An antibody Fv against a Mycobacteroides helix-turn-helix regulator

A helical glutamate, met by an arginine from each antibody chain, is the most distinctive residue of this site. It belongs to a helix-turn-helix transcriptional regulator from Mycobacteroides, of which the sequence may represent one domain. All structures and binding effects described here are computed, and none has been tested by experiment.

Target sequence: MTYSEQSVELSEQSTTYLRPVQVEEQYPVKANHLAQLRHQGRGPRYIKRGRLIAYRASDIEQWLNDGLVEPRPPVVPSTSSRRRKASA

Starting Fv: VH: QVQLVQSGAEVKKPGSSVKVSCKSSGGSISRYVISWVRQAPGQGLDWMGGILPAYDWTAYAQKFQGRVTISADIFSNTAYMELNSLTSEDTAVYFCARRGLGNGINGMDVWGQGTTVTVSS VL: QSALTQPPAVSGTPGQRVTISCSGSDSIIRNYEFNWYQQFPGTAPKLLIYSNNKRPSVVPDRFSGSKSGTSASLAISGLQSEDEAEYYCAARLSLKTPTVFGGGTQLTVL

Structure prediction before any mutation:
Amino acid sequence: MTYSEQSVELSEQSTTYLRPVQVEEQYPVKANHLAQLRHQGRGPRYIKRGRLIAYRASDIEQWLNDGLVEPRPPVVPSTSSRRRKASA
Amino acid sequence: QVQLVQSGAEVKKPGSSVKVSCKSSGGSISRYVISWVRQAPGQGLDWMGGILPAYDWTAYAQKFQGRVTISADIFSNTAYMELNSLTSEDTAVYFCARRGLGNGINGMDVWGQGTTVTVSS
Amino acid sequence: QSALTQPPAVSGTPGQRVTISCSGSDSIIRNYEFNWYQQFPGTAPKLLIYSNNKRPSVVPDRFSGSKSGTSASLAISGLQSEDEAEYYCAARLSLKTPTVFGGGTQLTVL
């Protein structure tokens, strides 16, 4: 079974929304990390109905995009010094 | 203006491999899904797979799983698609395309010019 | 053999409204977001519609998309001769989900 067929055949609660474990299956983010973010009042938008937590795929994608920092080429040190990541 | 420029046409023998490049100018590929889509002569569009370079995270269509490798180099701003064990059924134009993440334009809104791969004996 | 079915051909006359359908299983139609692409001979596809019914600003507003319980649809109002092209629906659910293209529809302007 392809991943797309399996996702489409999930229960009605996955029609437009993904449970945290389904998010982890489909996106580079851990369900436990999502739980930590929810506890902190951070992270992607979500729906909470009682104990049910669900995410829209587009909101996960928006959150991933908002959190991207363009990497800089590494500086090759002449010694074994370690440089903290600079911020602008 | 963002452009995707692909490597040139290739003529290959059955059983060999091809690697097509897709270089972005005018914008980084790192936060976009770069997809590969092929089109055989007189046929429709056939999605092969894609990569989100910032996460080195790939997805493949089942029919190509095991034969295709998609990769990207963020610093050269180039994505690659390698297809192995070629047959005449792989003769097609191969496109790269990018799509955004999230709630903005998230369809494939920038396409490469296409790379013709001909597989003949 | 695509999971999405389009009519192979549609025709219209200048000024008419034409609709191109895209049919699939109830699960795909219900759960997937639909895009539409226009392709002229010898060129790469061009995005017309994303997220079922949204239009990039460069696309004229006479192109519209919709989705109902059994199909996705592309409508072209005020048909022009320059609209003669191949049109593809495409559907996607999530980042890891393969994009599925329909078989394509050749639009002829008579």

Numbering is sequential along each chain. Antibody residues are marked VH or VL, and unmarked residues belong to the target. The glutamate is E61, whose helix also presents S58, D59, Q62, L64 and N65 and leads into a loop bearing L68. Q26, Y27 and P28 form a neighboring patch. Each design is compared with the parent sequence, the best so far.

The first design combines VH Y55→R, R99→I and G104→Y. The CDR-H2 tyrosine rests on P28, L64 and L68, while in CDR-H3 the arginine forms a salt bridge with E61 and the glycine grazes Q62. The calculation strongly disfavors this combination and yields no reliable pose. Charging a nonpolar contact and removing a salt bridge could both be costly, but their effects cannot be separated here.

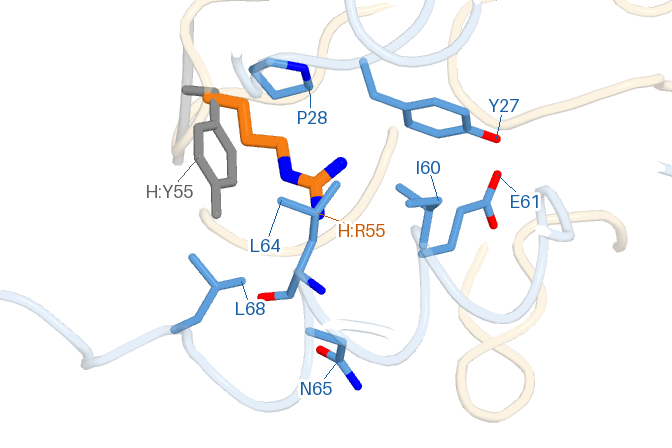
VH Y55→R overlaid on the parent pose near P28, L64 and L68, with the old side chain gray, the new one orange and the target blue. Here and below, any dashes link polar atoms that lie close in one sampled model; the discussion ignores those that don't recur across predictions.

VL K54→Q alters a CDR-L2 residue with no persistent target contact. Predicted binding is essentially unchanged, and the parent stays. Although the pose shifts, the glutamine also stays clear of the target, which probably explains why the charge matters little.

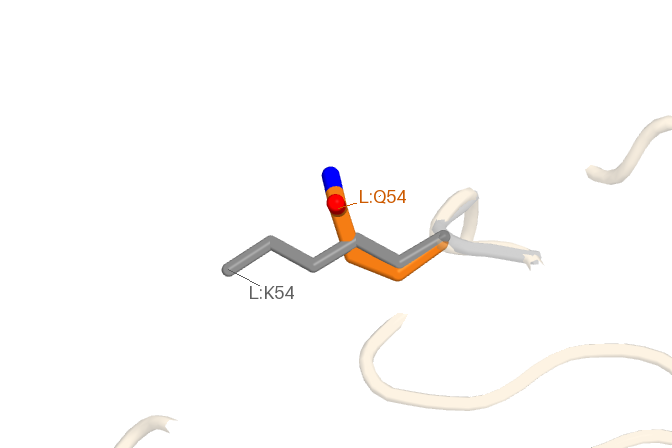
VL K54→Q, with the parent overlaid on the new pose and no target residue close enough to draw.

Next come VH W57→F, G100→S and N103→R. The tryptophan, in CDR-H2, lies against Y27 and P28. In CDR-H3, the glycine skims E61, and the asparagine hydrogen-bonds to S58 and, through its backbone, to Q62. This design is predicted to bind more tightly and becomes the parent. In a shifted pose, VH F57 also reaches Q26, VH S100 still only skims E61, and VH R103 gains a salt bridge to D59, despite the like charge of R45 nearby. VH L101 adds contact with L64 and a backbone hydrogen bond to N65, while VL N31 leaves T15. Better packing or the new charge pair may be responsible, but no single mutation can be credited.

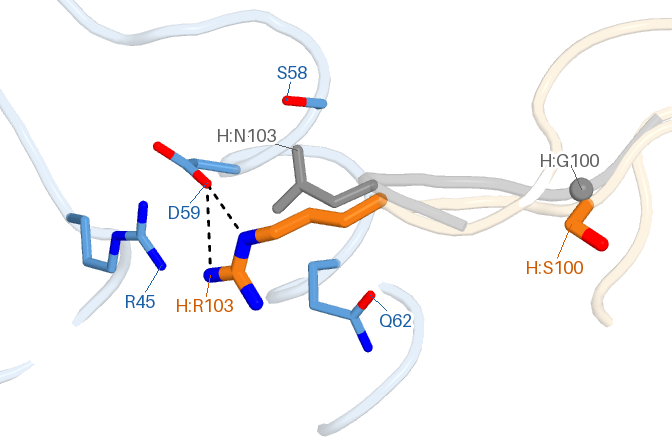
VH N103→R and G100→S near R45, S58, D59 and Q62, with the parent overlaid on the new pose.

In CDR-L3, VL S94→A removes a hydroxyl from a serine that hydrogen-bonds to Q26 and sits against Q26 and Y27. The mutation is expected to help and is carried forward. Alanine loses the hydrogen bond but keeps the packing. A partly buried hydroxyl must give up its bonds to water, and this one may not have repaid that cost.

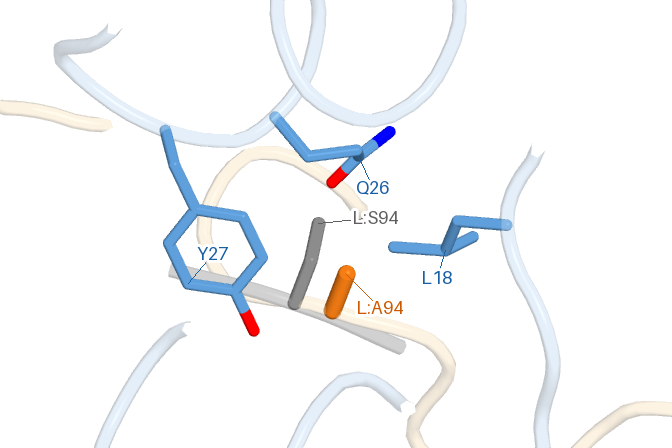
VL S94→A beside L18, Q26 and Y27.

VL L93→A shortens the adjacent leucine, which leans on T16. The calculation shows no clear preference, so leucine remains. Alanine scarcely reaches T16, while VL L95 gains a backbone hydrogen bond to Y27. The T16 contact seems either minor or readily compensated.

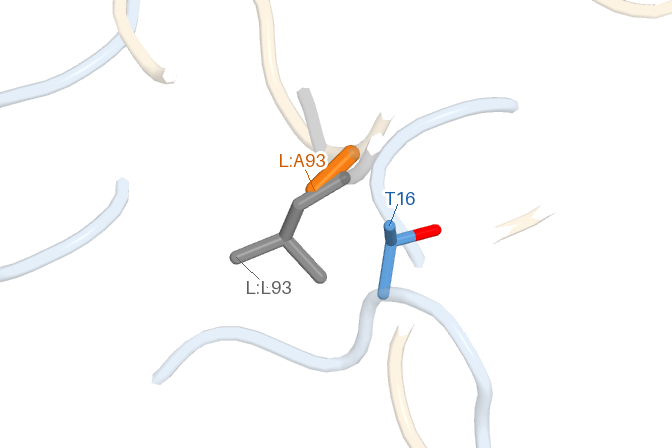
VL L93→A beside T16, with the parent overlaid on the new pose.

VH L101→P is tested with VL I29→K and N53→S. The leucine covers E61, L64 and N65 and bonds to N65 through its backbone, whereas neither VL residue has a steady contact. Together the mutations are expected to hurt, and they are dropped. Proline loses L64 and the backbone bond, and VH R31 loses a hydrogen bond to N65. With the VL positions still away from the target, the short, rigid proline is the likeliest cause.

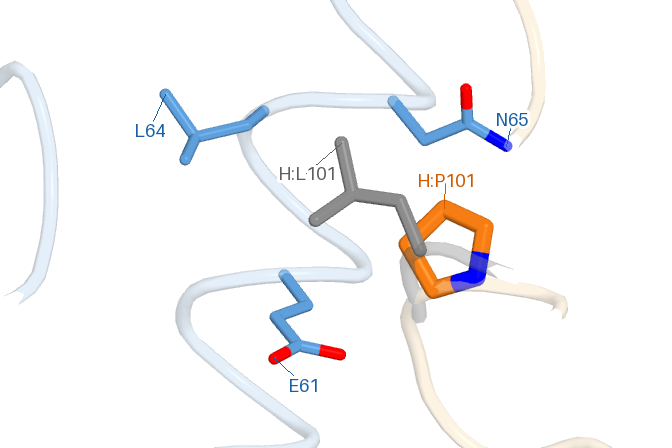
VH L101→P against E61, L64 and N65.

Another design joins VH L101→F and G102→E with VL R92→L. Beside the same leucine, the glycine backbone hydrogen-bonds to E61, and the CDR-L3 arginine forms a salt bridge with it. Binding is predicted to be much weaker, and no dependable pose emerges. Removing a positive charge while adding a negative one near E61 is a plausible reason, although the bulkier phenylalanine may contribute.

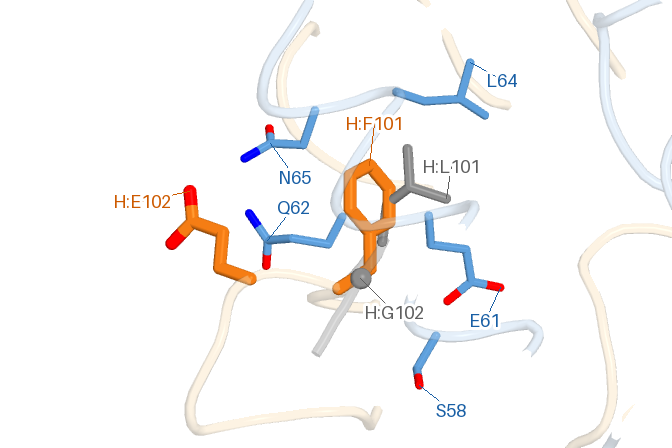
VH L101→F and G102→E near S58, E61, Q62, L64 and N65.

VH Y55→F, S100→H and R103→H are introduced together. The tyrosine covers P28, L64 and L68 and now hydrogen-bonds to the L64 backbone, the serine brushes E61, and the arginine pairs with D59. Predicted binding holds about level, leaving the parent in place. Phenylalanine keeps the packing without the hydrogen bond, VH H100 remains marginal, and VH H103 hydrogen-bonds to D59 without the charge conflict at R45. VH L101 loses its backbone bond to N65. At VH 55, the ring seems to matter more than the hydroxyl.

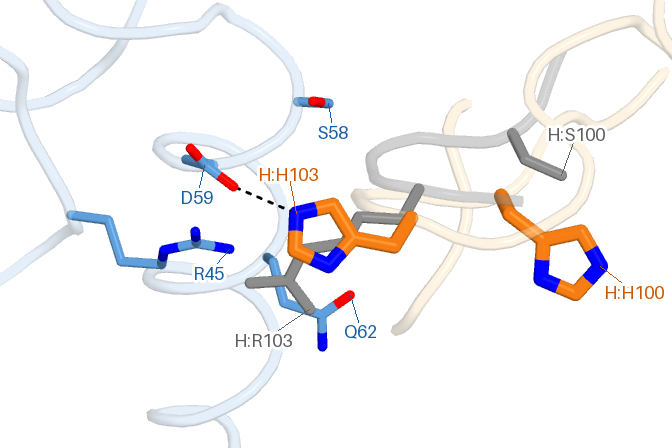
VH R103→H and S100→H near R45, S58, D59 and Q62.

On its own, VH G102→H adds a side chain where the backbone bonds to E61. The calculation disfavors it, and glycine is kept. The pose moves and that bond disappears, leaving histidine only glancing contact with Q62 and N65. VH L101 also loses its bond to N65, and VH R103 its packing on S58. Glycine probably lets the loop approach the helix more closely than a bulky residue can.

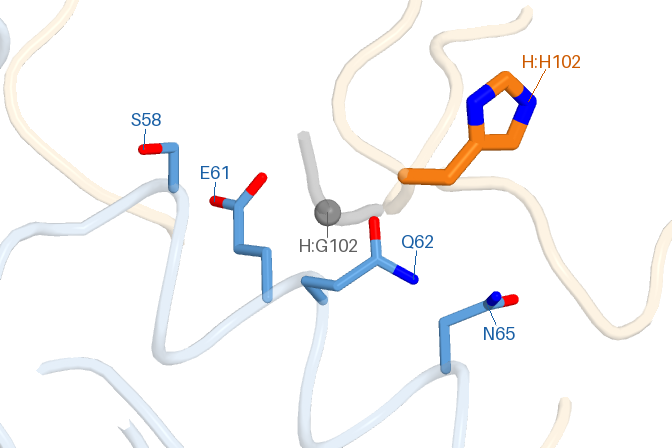
VH G102→H near S58, E61, Q62 and N65.

VH R31→N, F57→K and L101→K span the VH loops. The CDR-H1 arginine lies along L68 and hydrogen-bonds to N65 and the L68 backbone, the phenylalanine covers Q26, Y27 and P28, and the leucine rests on the helix. The set is expected to hurt severely and gives no trustworthy pose. Lysines are probably poor substitutes at hydrophobic contacts, and asparagine may lack the reach of arginine, though the share of each is unknown.

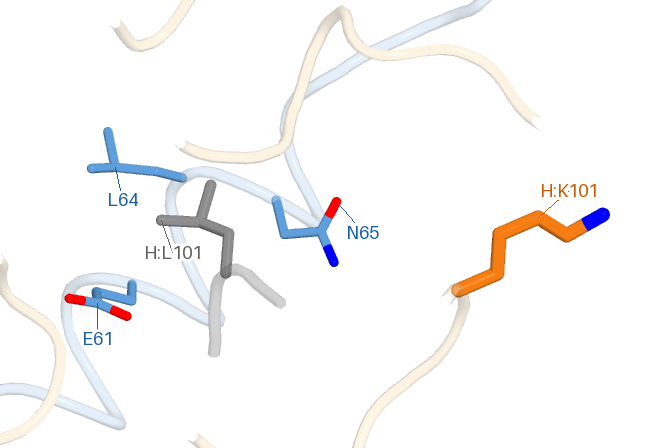
VH L101→K overlaid on the parent pose near E61, L64 and N65.

VH Y55→R returns, now with VL I29→D and K96→R. The tyrosine occupies the P28, L64 and L68 patch, the isoleucine has no lasting contact, and the lysine packs against Q26 and bonds to it through the backbone. This design is predicted to bind far more weakly and is discarded. The pose shifts, and VH R55 retains P28 and L68 but loses L64. VL R96 preserves the lysine's contacts and VL D29 makes none, so suspicion falls on replacing an aromatic ring with a charge on this nonpolar surface.

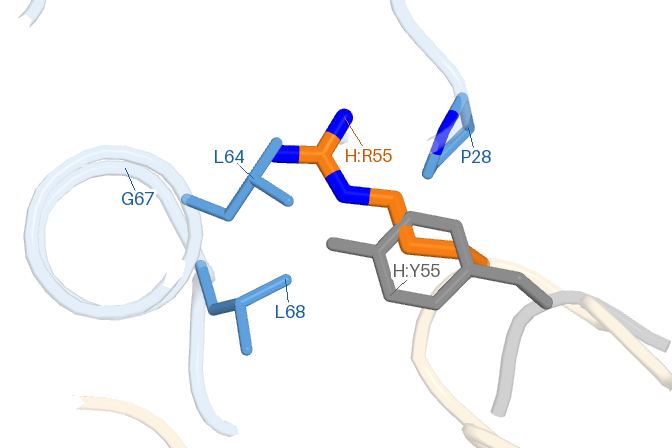
VH Y55→R near P28, L64, G67 and L68.

VH R99→S changes only the CDR-H3 arginine that pairs with E61. The mutation is strongly disfavored, and the arginine stays. Serine makes no stable target contact, VH L101 loses its bond to N65, and VH R103 comes off S58. The salt bridge therefore appears both to attract the target and to position the loop.

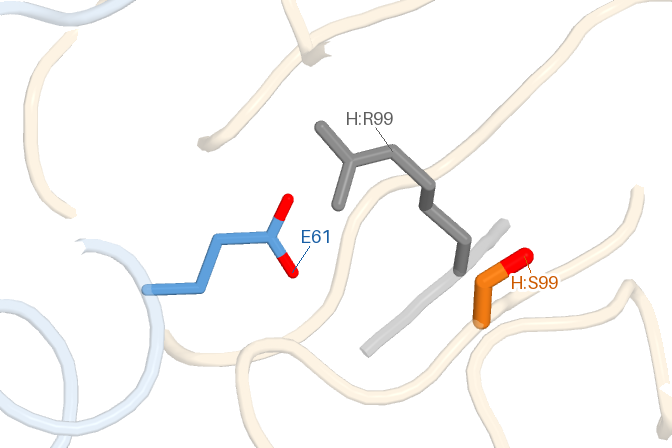
VH R99→S opposite E61.

VH S28→G and V33→I accompany VL L95→F. Neither CDR-H1 residue has a steady contact in the current parent, while the CDR-L3 leucine rests on Y27. The calculation favors the combination, which becomes the new parent. VL F95 packs against Y27 and makes backbone hydrogen bonds to Q26 and Y27, and VH L52 gains contact with P28. VH I33 just reaches E61, and VH G28 stays clear. An aromatic partner for Y27 could explain the gain, though this design alone cannot establish it.

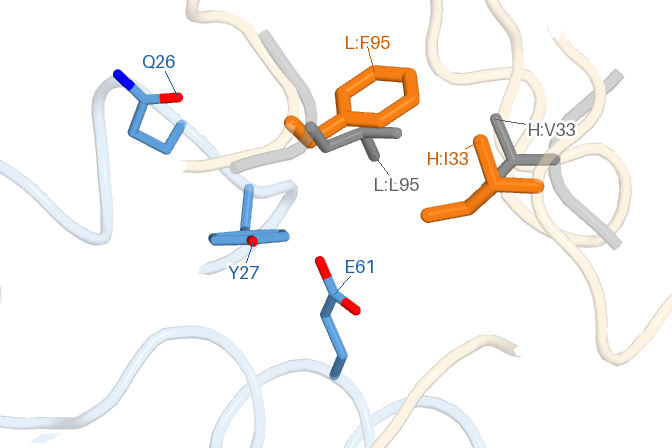
VL L95→F and VH V33→I near Q26, Y27 and E61.

VL F95→L reverses only that change against Y27. Binding is predicted to weaken, so phenylalanine is retained. Leucine still touches Y27 and bonds to Q26, but the backbone bond to Y27 and the VH L52 contact with P28 are lost. New contacts of VL N52 with S14 and VL L93 with L18 apparently do not compensate. This isolates a contribution from phenylalanine, whose broad ring may seat the loop better.

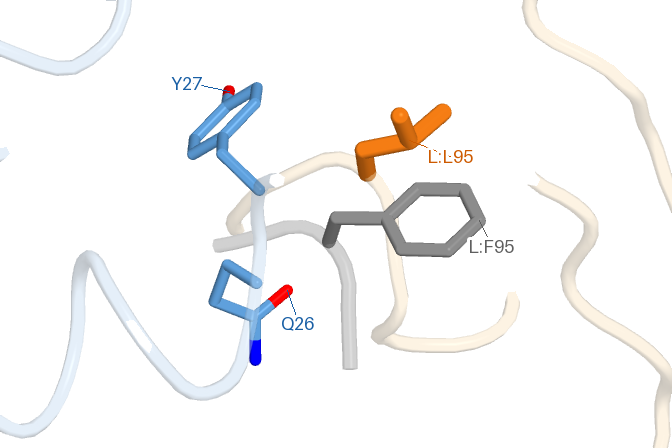
VL F95→L beside Q26 and Y27.

VH L101→Y and R103→E are combined with VL A94→G. The leucine lies on E61, L64 and N65, the arginine touches R45, S58 and Q62 and pairs with D59, and the alanine fits against Q26 and Y27. These mutations are expected to hurt greatly and are not kept. Tyrosine preserves the leucine's contacts, but glutamate retains only the backbone bond to Q62, VL G94 makes only faint contact, and VH G102 loses its bond to E61. An acid near D59 and the missing methyl group are both plausible causes.

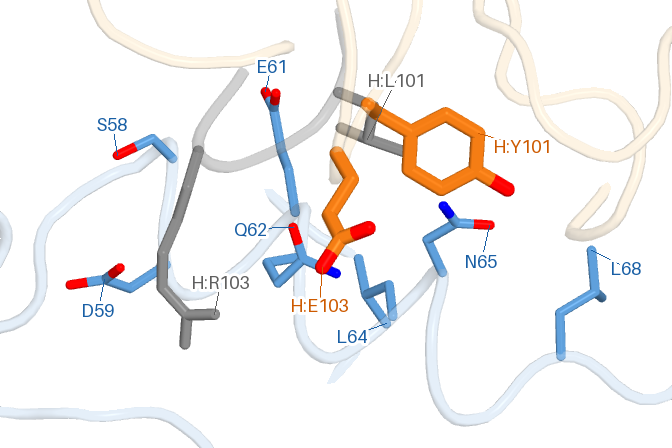
VH L101→Y and R103→E near S58, D59, E61, Q62, L64, N65 and L68.

VH R103→N restores the original residue in place of the D59 partner, alongside VL S51→T and N53→A at CDR-L2 positions without steady contacts. Little change in binding is predicted, and the parent stands. Asparagine keeps its packing and backbone bond with Q62, the VL residues remain clear, and VH G102 loses its bond to E61. The D59 salt bridge thus looks dispensable, perhaps because repulsion from R45 offsets it.

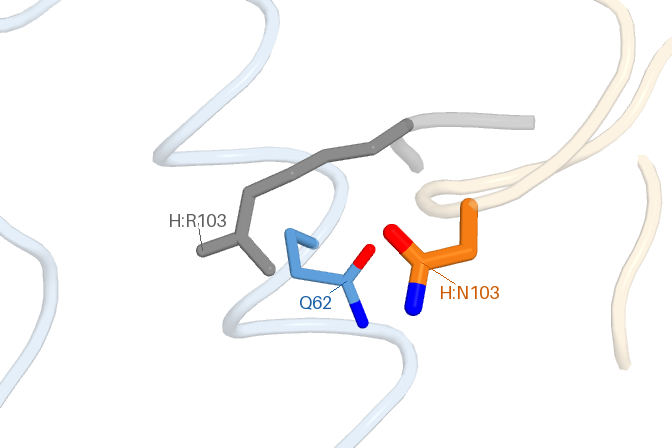
VH R103→N beside Q62, with the parent overlaid on the new pose.

The best design overall carries VH S28→G, V33→I, W57→F, G100→S and N103→R with VL S94→A and L95→F. It is predicted to bind much more tightly than the starting Fv, with a confidently modeled interface.

Final Fv: VH: QVQLVQSGAEVKKPGSSVKVSCKSSGGGISRYIISWVRQAPGQGLDWMGGILPAYDFTAYAQKFQGRVTISADIFSNTAYMELNSLTSEDTAVYFCARRSLGRGINGMDVWGQGTTVTVSS VL: QSALTQPPAVSGTPGQRVTISCSGSDSIIRNYEFNWYQQFPGTAPKLLIYSNNKRPSVVPDRFSGSKSGTSASLAISGLQSEDEAEYYCAARLAFKTPTVFGGGTQLTVL

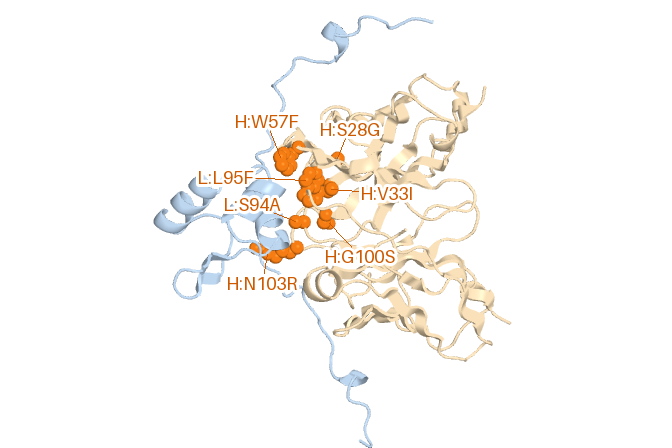
The final complex, with the target pale blue, the Fv pale orange and side chains that differ from the start as orange spheres.

For this target, the predictions favor positive charge around E61, supplied by VH R99 and probably VL R92, with glycine at VH 102 close to the helix. They favor an aromatic ring at VH 55 over P28, L64 and L68, and alanine at VL 94 with phenylalanine at VL 95 against Q26 and Y27. VH R31, F57 and L101 complete the main interface, although they were only ever changed alongside other residues. VH 103 appears to accept arginine, histidine or asparagine, and VL 93 and the tested CDR-L2 positions seem tolerant. The calculations argue against removing the arginine at VH 99 or adding bulk at VH 102 and, less directly, against proline at VH 101, charges on the nonpolar contacts and acidic residues facing D59 or E61.